The target was the PanZ acetyltransferase (GNAT) domain-containing protein from Gammaproteobacteria.

Target sequence: MPVVAEIVSEPSAQDLIDLKKTYENQDDWLQKAVAGDDMVVAGRFNDRLVCAFVLRNEADHWVLEKLQVREITRRRGVARQTLNSALKTLGFERPISADLSNHPELTDLFTELGFEATNEKTYQWQP

Starting nanobody (VHH) sequence: EVQLVESGGGLVQAGGSLRLSCAASGFTSDDRKMTWYRQAPGKEREWVAAIISSGMAAYADSVKGRFTISRDNSKNTVYLQMNSLKPEDTAVYYCNVMEITRSNRIRLYWGQGTQVTVSS

Here is the predicted structure of the unmutated complex.
Amino acid sequence: MPVVAEIVSEPSAQDLIDLKKTYENQDDWLQKAVAGDDMVVAGRFNDRLVCAFVLRNEADHWVLEKLQVREITRRRGVARQTLNSALKTLGFERPISADLSNHPELTDLFTELGFEATNEKTYQWQP
Amino acid sequence: EVQLVESGGGLVQAGGSLRLSCAASGFTSDDRKMTWYRQAPGKEREWVAAIISSGMAAYADSVKGRFTISRDNSKNTVYLQMNSLKPEDTAVYYCNVMEITRSNRIRLYWGQGTQVTVSS
Repeated sequence: MPVVAEIVSEPSAQDLIDLKKTYENQDDWLQKAVAGDDMVVAGRFNDRLVCAFVLRNEADHWVLEKLQVREITRRRGVARQTLNSALKTLGFERPISADLSNHPELTDLFTELGFEATNEKTYQWQP
Repeated sequence: EVQLVESGGGLVQAGGSLRLSCAASGFTSDDRKMTWYRQAPGKEREWVAAIISSGMAAYADSVKGRFTISRDNSKNTVYLQMNSLKPEDTAVYYCNVMEITRSNRIRLYWGQGTQVTVSS
């Protein structure tokens, strides 16, 4: 039973609860991210949001930030499924960059997903 | 066929008000974020405000407290009420719609823009 990615554009009350738990109630920025020019992308499993990340809008590309797996499902497999589902099904037409300097443990995952290093710290996925 | 038509721009003195409209038609999904951007001459396009179908809204810091975005779902129209206008608000204002299709794909649509000029 896979985690399926979706853009968080019309969250239900339960979706908002799930996102708040994912970010451990450090979510005062969430309304601006959902309604603004950034995109919030989340993984859904058994009708609950279990992983999320933000794509910050930089005109000609996206910057991936705030990747977080909900505590009760914290596993690398959930993040991988969410990112893979997003990259394959959501039709992104601009490059996505990620700064992994503070998360070197994620470089193998991002490489497996098709990101390539653009420098020591930054990885980029091409559509 | 999707169409976005902006209206309501014009010339106004500093401190005045304008209300912009963006009428949208031709969408197949109700899952849409409607956004205002603006672009002043020689500057990059700037995000101003956005609203989703539930009425959840967000604003750029430069306009918060002065601008209000709202939508009328029955008319598929989004509005931007601009109060306490300043010369730096002078720009072409563009309506943008992000549609998430039933296939979970992102489609972006842009209007042609409406000019707002705020004189000092």

All structures and binding outcomes described here were computed predictions, not measurements.

## Candidate 1: R32S+S54Y

R32S+S54Y, in the binder's CDR1 and CDR2 loops (numbered sequentially along the chain), was predicted to destabilize the complex severely. In the starting design, Arg32 had grazed target Glu10 and Ser54 had made a backbone hydrogen bond to it. The mutant could not be placed reliably. A bulky tyrosine may have crowded Glu10, but neither mutation was tested alone.

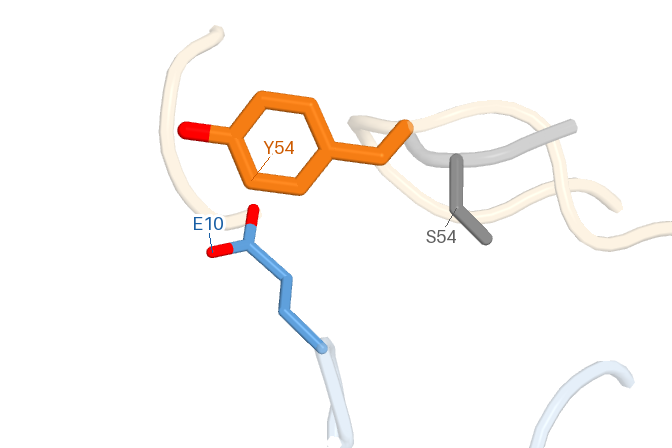
S54Y beside target Glu10, with the old side chain in gray, the new one in orange and the target in blue. Here and below, any dashes link polar atoms that lie close in one sampled model; only those that persist from model to model count as bonds in the text.

## Candidate 2: S53R+N104K

S53R+N104K came out ahead in the prediction and became the running best. In CDR2, Arg53 kept the backbone hydrogen bond to target Glu10 but lost the serine's side-chain bond. In CDR3, Asn104 had rested against target Leu90, whereas Lys104 only brushed Thr89 and Leu90. These thinner contacts did not explain the gain, though added positive charge may have suited the acidic target.

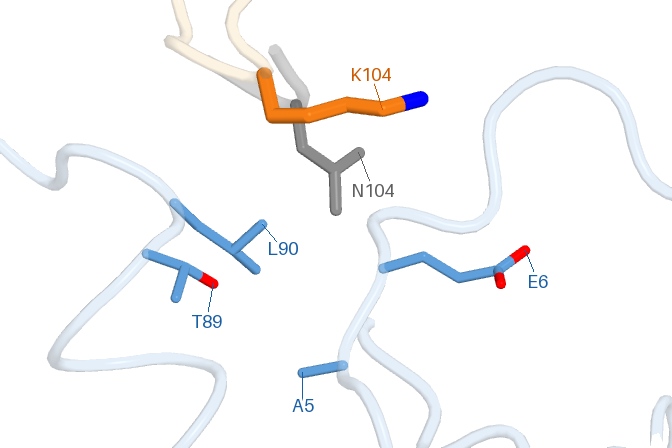
N104K with target Ala5, Glu6, Thr89 and Leu90.

## Candidate 3: A50Y

A50Y, in CDR2, underperformed the running best by a wide margin in silico. Ala50 had lightly touched target Ala35 and Gly36, where a helix gives way to a loop. With tyrosine, no dependable binding arrangement emerged, suggesting too little room for a ring.

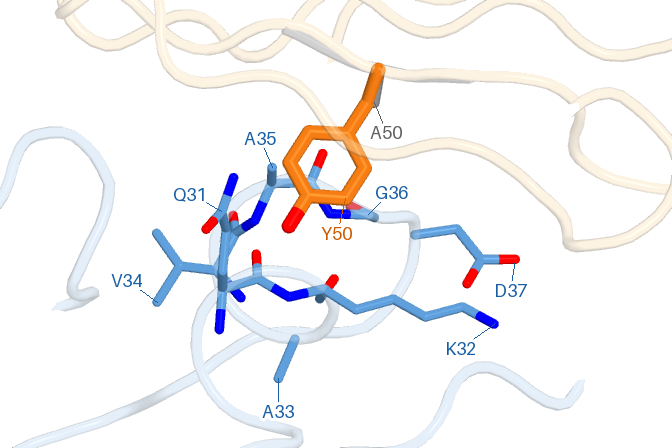
A50Y overlaid on the earlier design's pose, with target residues Gln31 through Asp37.

## Candidate 4: M98N

The CDR3 mutation M98N came out level in the prediction and was not kept. Met98's faint contact with target Met39 disappeared, as did binder Ile106's contacts with target Ile7 and Met39 and binder Asp31's hydrogen bond to Ser9. In apparent compensation, binder Ile100 met target Ser9, and binder Arg102 formed a salt bridge with Glu6.

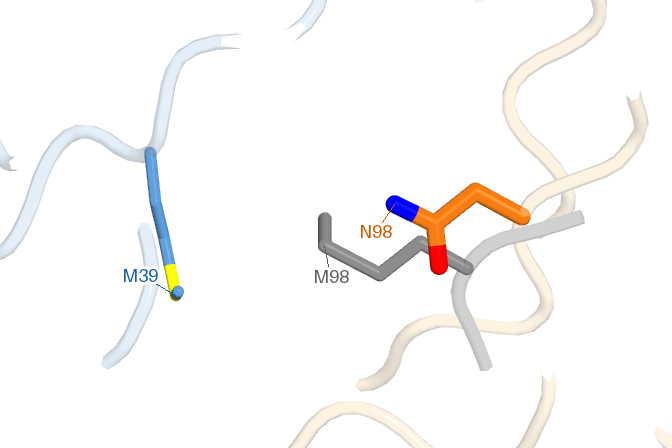
M98N near target Met39.

## Candidate 5: D31A

With D31A in CDR1, the nanobody was expected to be neither a stronger nor a weaker binder, so the running best stood. Alanine removed a negative charge near target Glu10 but also a hydrogen bond to Ser9, perhaps an even trade. Binder Arg53 gained a salt bridge to Glu10, while that glutamate lost its contact with binder Ile52 and its backbone hydrogen bonds with Arg53 and Ser54.

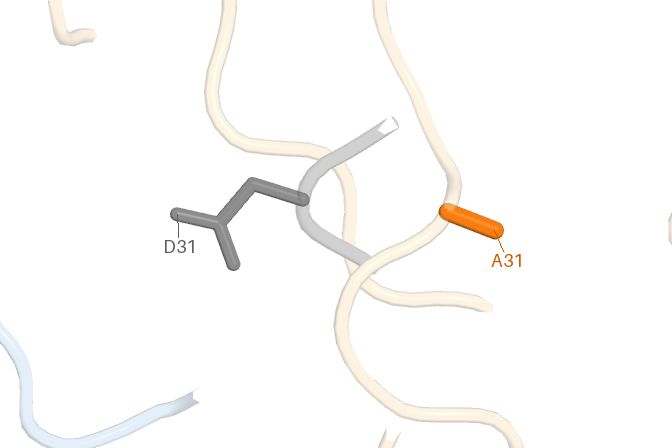
D31A, with the old binder overlaid on the new pose and no target residue close enough to draw.

## Candidate 6: K33R

K33R, also in CDR1, made little difference in silico and was set aside. Like lysine, arginine hydrogen-bonded to the backbone of target Val34, Gly36 and Asp38 and lay against Ala35 and Gly36. Backbone carbonyls exposed at the end of a helix welcome positively charged donors, and either side chain seemed able to serve.

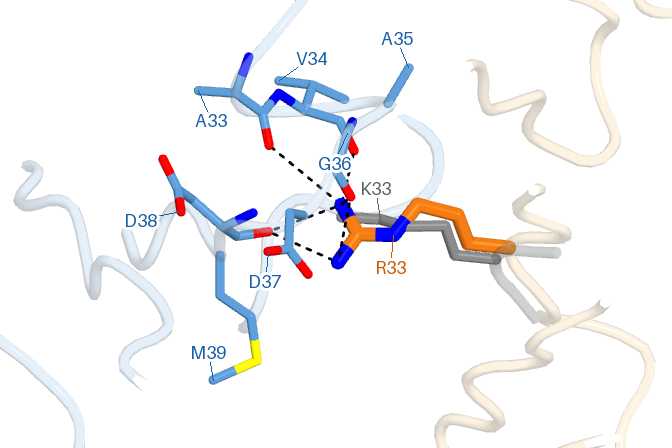
K33R with target residues Ala33 through Met39.

## Candidate 7: I52H

I52H was expected to make a much weaker binder. Ile52 in CDR2 had leaned against target Glu10, and the histidine variant had no reliable placement. The aliphatic side chain may have fitted the carbon stem of that glutamate better than a flat, polar ring could.

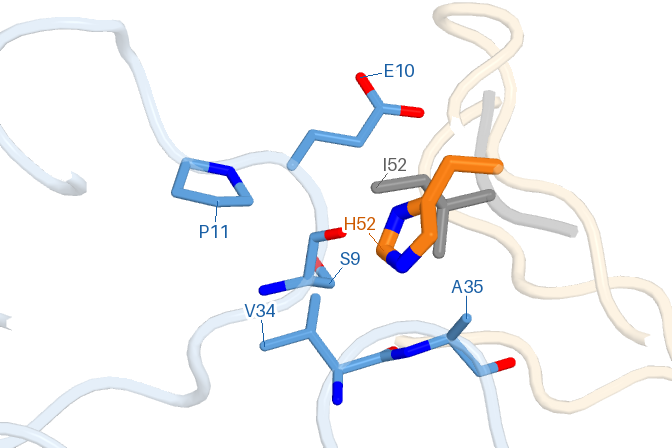
I52H with target Ser9, Glu10, Pro11, Val34 and Ala35.

## Candidate 8: A58L+K104L

A58L+K104L fell far behind in the prediction. Ala58 in CDR2 had sat against Lys32 on the target helix, while Lys104 in CDR3 had only skimmed target Thr89 and Leu90. The mutant's position on the target was uncertain. Crowding at the closer-fitting position 58 was a plausible cause, although losing the lysine's charge could also have mattered.

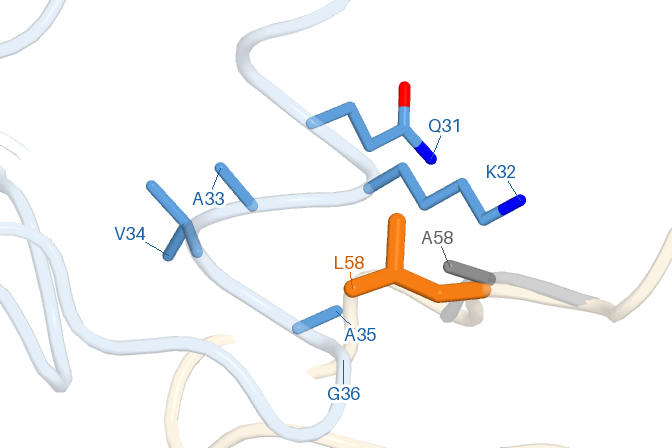
A58L overlaid on the earlier design's pose, with target residues Gln31 through Gly36.

## Candidate 9: A50I

A50I was predicted to destabilize the complex greatly. Where alanine had just reached target Ala35 and Gly36, isoleucine left no trustworthy model of the interface. An aromatic and a branched replacement had now fared alike, which suggested that position 50 needed to stay small.

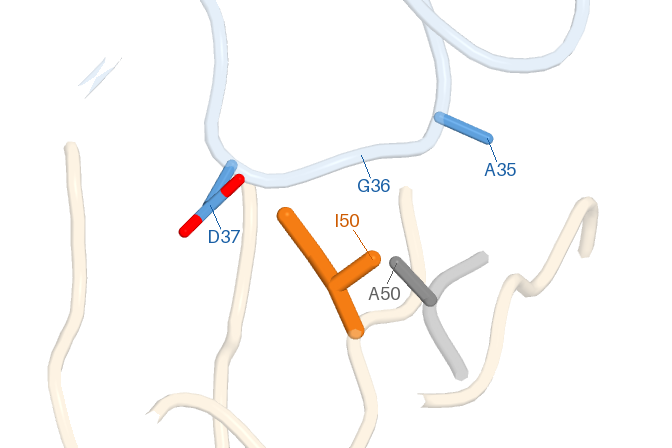
A50I beside target Ala35, Gly36 and Asp37.

## Candidate 10: M56T

M56T, in CDR2, underperformed in silico. Met56 had nestled against target Leu16, Gln31 and Val34, all in helices, whereas threonine made only glancing contact with Gln31 and Ala35. The shorter, more polar side chain probably could not cover this largely hydrophobic patch.

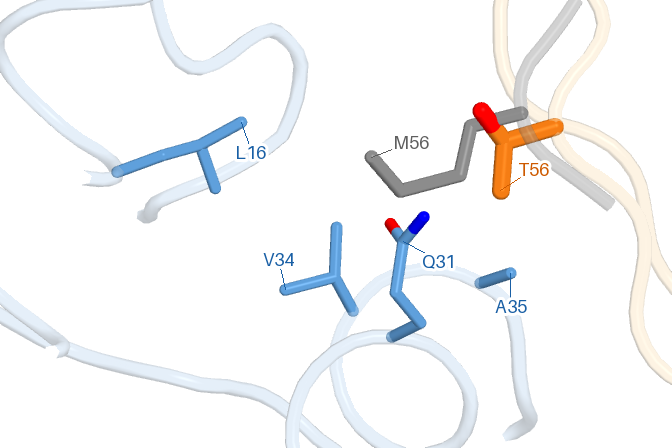
M56T with target Leu16, Gln31, Val34 and Ala35.

## Candidate 11: R32L+M98N+R105Y

R32L+M98N+R105Y was predicted to stabilize the complex, and all three mutations joined the running best. In CDR3, Arg105 had grazed target Leu90 and Gly91, but Tyr105 settled against Met39 and Trp62, strand residues well suited to an aromatic partner. Leu32 gave up a slight contact with target Glu10, and Asn98 brushed Asp37 instead of Met39.

Binder Arg102 also gained packing and a salt bridge with target Glu6, plus a backbone-to-backbone hydrogen bond with Ile7. Meanwhile, binder Asp31 lost its bond to Ser9, and binder Lys33 and Ile106 lost their packing against Gly36 and Ile7, respectively. The tyrosine was a tempting explanation, since M98N alone had been neutral, but the gain belonged to the combination.

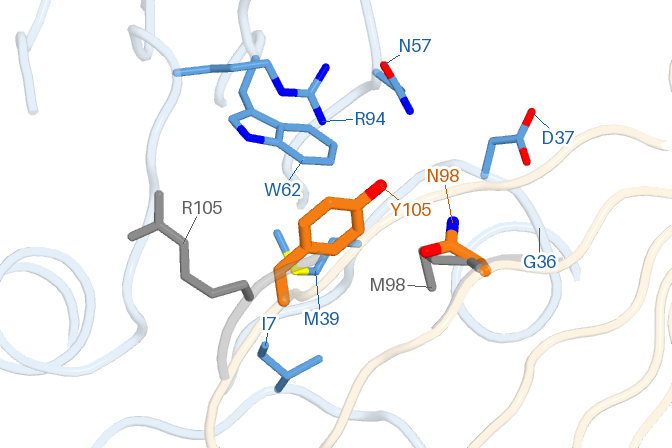
R105Y and M98N, with the old binder overlaid on the new pose, near target residues including Ile7, Asp37, Met39 and Trp62.

## Candidate 12: A58Q

A58Q came out far behind the running best in the prediction. Glutamine touched target Gln31 and Lys32 just as alanine had, but binder Ala57 lost its backbone hydrogen bond to Gln31, and binder Met56 lost contact with Leu16. The larger side chain may have levered CDR2 off the helix, consistent with the earlier candidate containing A58L.

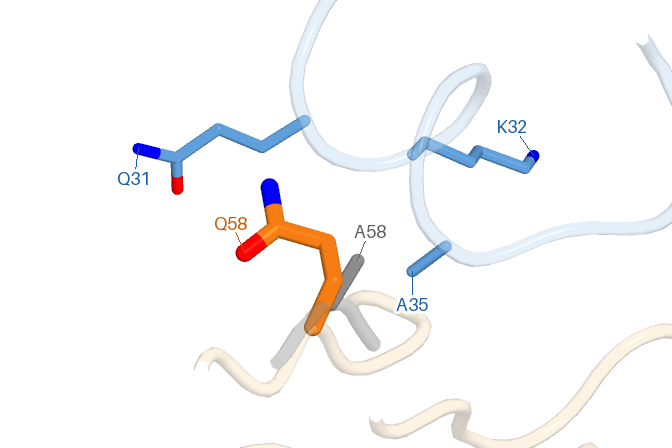
A58Q with target Gln31, Lys32 and Ala35.

## Candidate 13: T35I

T35I, in CDR1, outperformed the running best in silico and was carried forward. Thr35 had scarcely reached target Ala35, whereas Ile35 rested against Asp37, and binder Ala50 now fitted against Gly36. Swapping threonine for a slightly larger, nonpolar branched residue probably filled space beside this target loop.

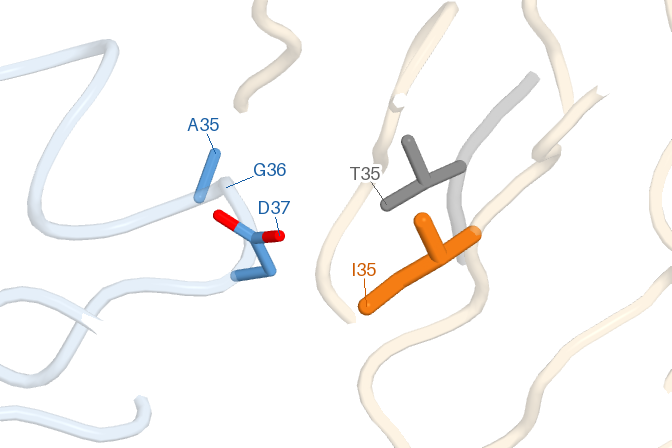
T35I beside target Ala35, Gly36 and Asp37.

## Candidate 14: R102E

The CDR3 charge reversal R102E was expected to give a weaker binder. Arg102, though close to the target's like-charged Arg44, had held a salt bridge with Glu6 and a backbone hydrogen bond with Ile7. Glu102 made no lasting contact, possibly because Glu6 repelled it. Binder Tyr105 also lost a backbone hydrogen bond with target Leu90. New contacts from Tyr105 to target Gly91, and from binder Ile106 to Ile7 and Met39, apparently did not compensate.

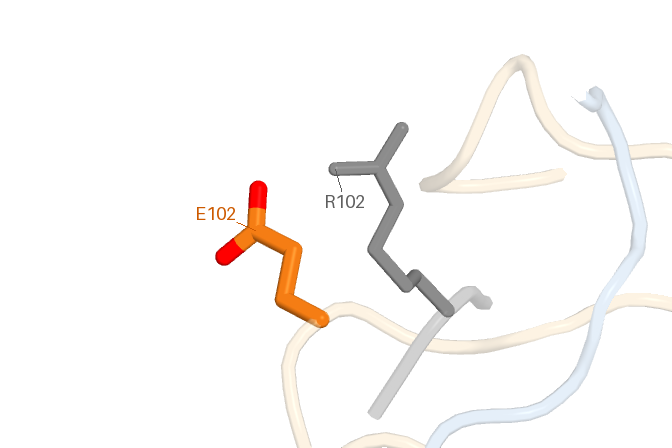
R102E, with the old binder overlaid on the new pose and no target residue near enough to show.

## Candidate 15: I51L+A57L

The CDR2 pair I51L+A57L underperformed heavily in silico. Leu51 lost isoleucine's marginal contact with target Ala35, Leu57 retained the backbone hydrogen bond to Gln31, and the binder's framework Trp47 came away from target Gly36. These modest changes did not account for so large a drop, and neither mutation could be singled out.

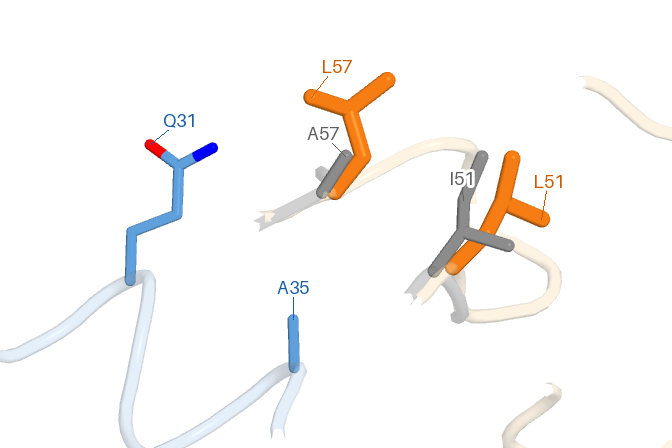
A57L and I51L with target Gln31 and Ala35.

## Candidate 16: L108D

L108D, in CDR3, came out ahead in the prediction and was kept. Neither leucine nor aspartate had a persistent contact with the target, and binder Arg102 lost its salt bridge with Glu6, so the contacts left this improvement unexplained.

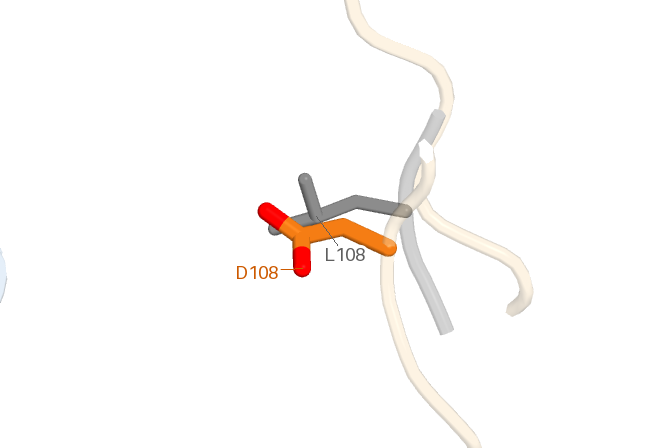
L108D, with no target residue close enough to draw.

## What the target wants from a binder

The best design overall carried R32L+T35I+S53R+M98N+N104K+R105Y+L108D. It had a confidently modelled interface and was expected to be a far stronger binder than the starting nanobody.

Final sequence: EVQLVESGGGLVQAGGSLRLSCAASGFTSDDLKMIWYRQAPGKEREWVAAIIRSGMAAYADSVKGRFTISRDNSKNTVYLQMNSLKPEDTAVYYCNVNEITRSKYIRDYWGQGTQVTVSS

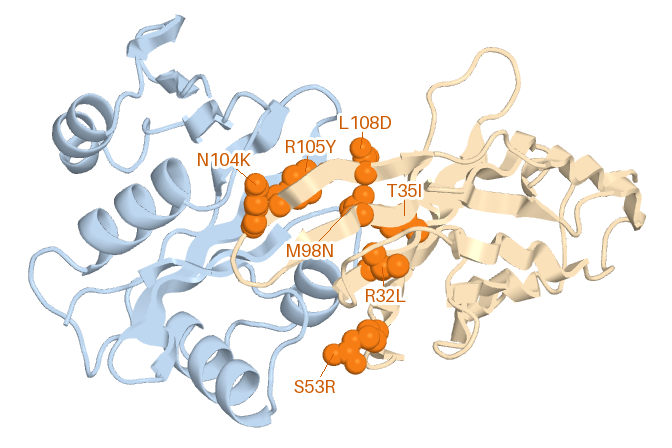
The final complex, with the target in pale blue, the binder in pale orange and side chains that differ from the start as orange spheres.

The predictions favored a close fit around the target's helix end and loop, from Gln31 to Asp38. On the binder, that meant a positive hydrogen-bond donor at 33 (lysine or arginine), isoleucine at 35, a long hydrophobic side chain at 56 and small alanines at 50 and 58. Framework Tyr37 and Trp47 and the backbone of Ala57 completed this patch.

On the flanks, binder Ile52, Arg53 and Ser54 held target Glu10. In CDR3, Ile100 and Arg102 met the target strand at Glu6 and Ile7, while aromatic Tyr105 lay against target Met39 and bonded to the backbone of Leu90. Aspartate was preferred to leucine at 108 despite making no steady contact.

The predictions argued against bulk at binder positions 50 and 58, histidine at 52, a short polar residue at 56 and a negative charge at 102. R32S+S54Y and I51L+A57L were also strongly disfavored, though tested only as pairs.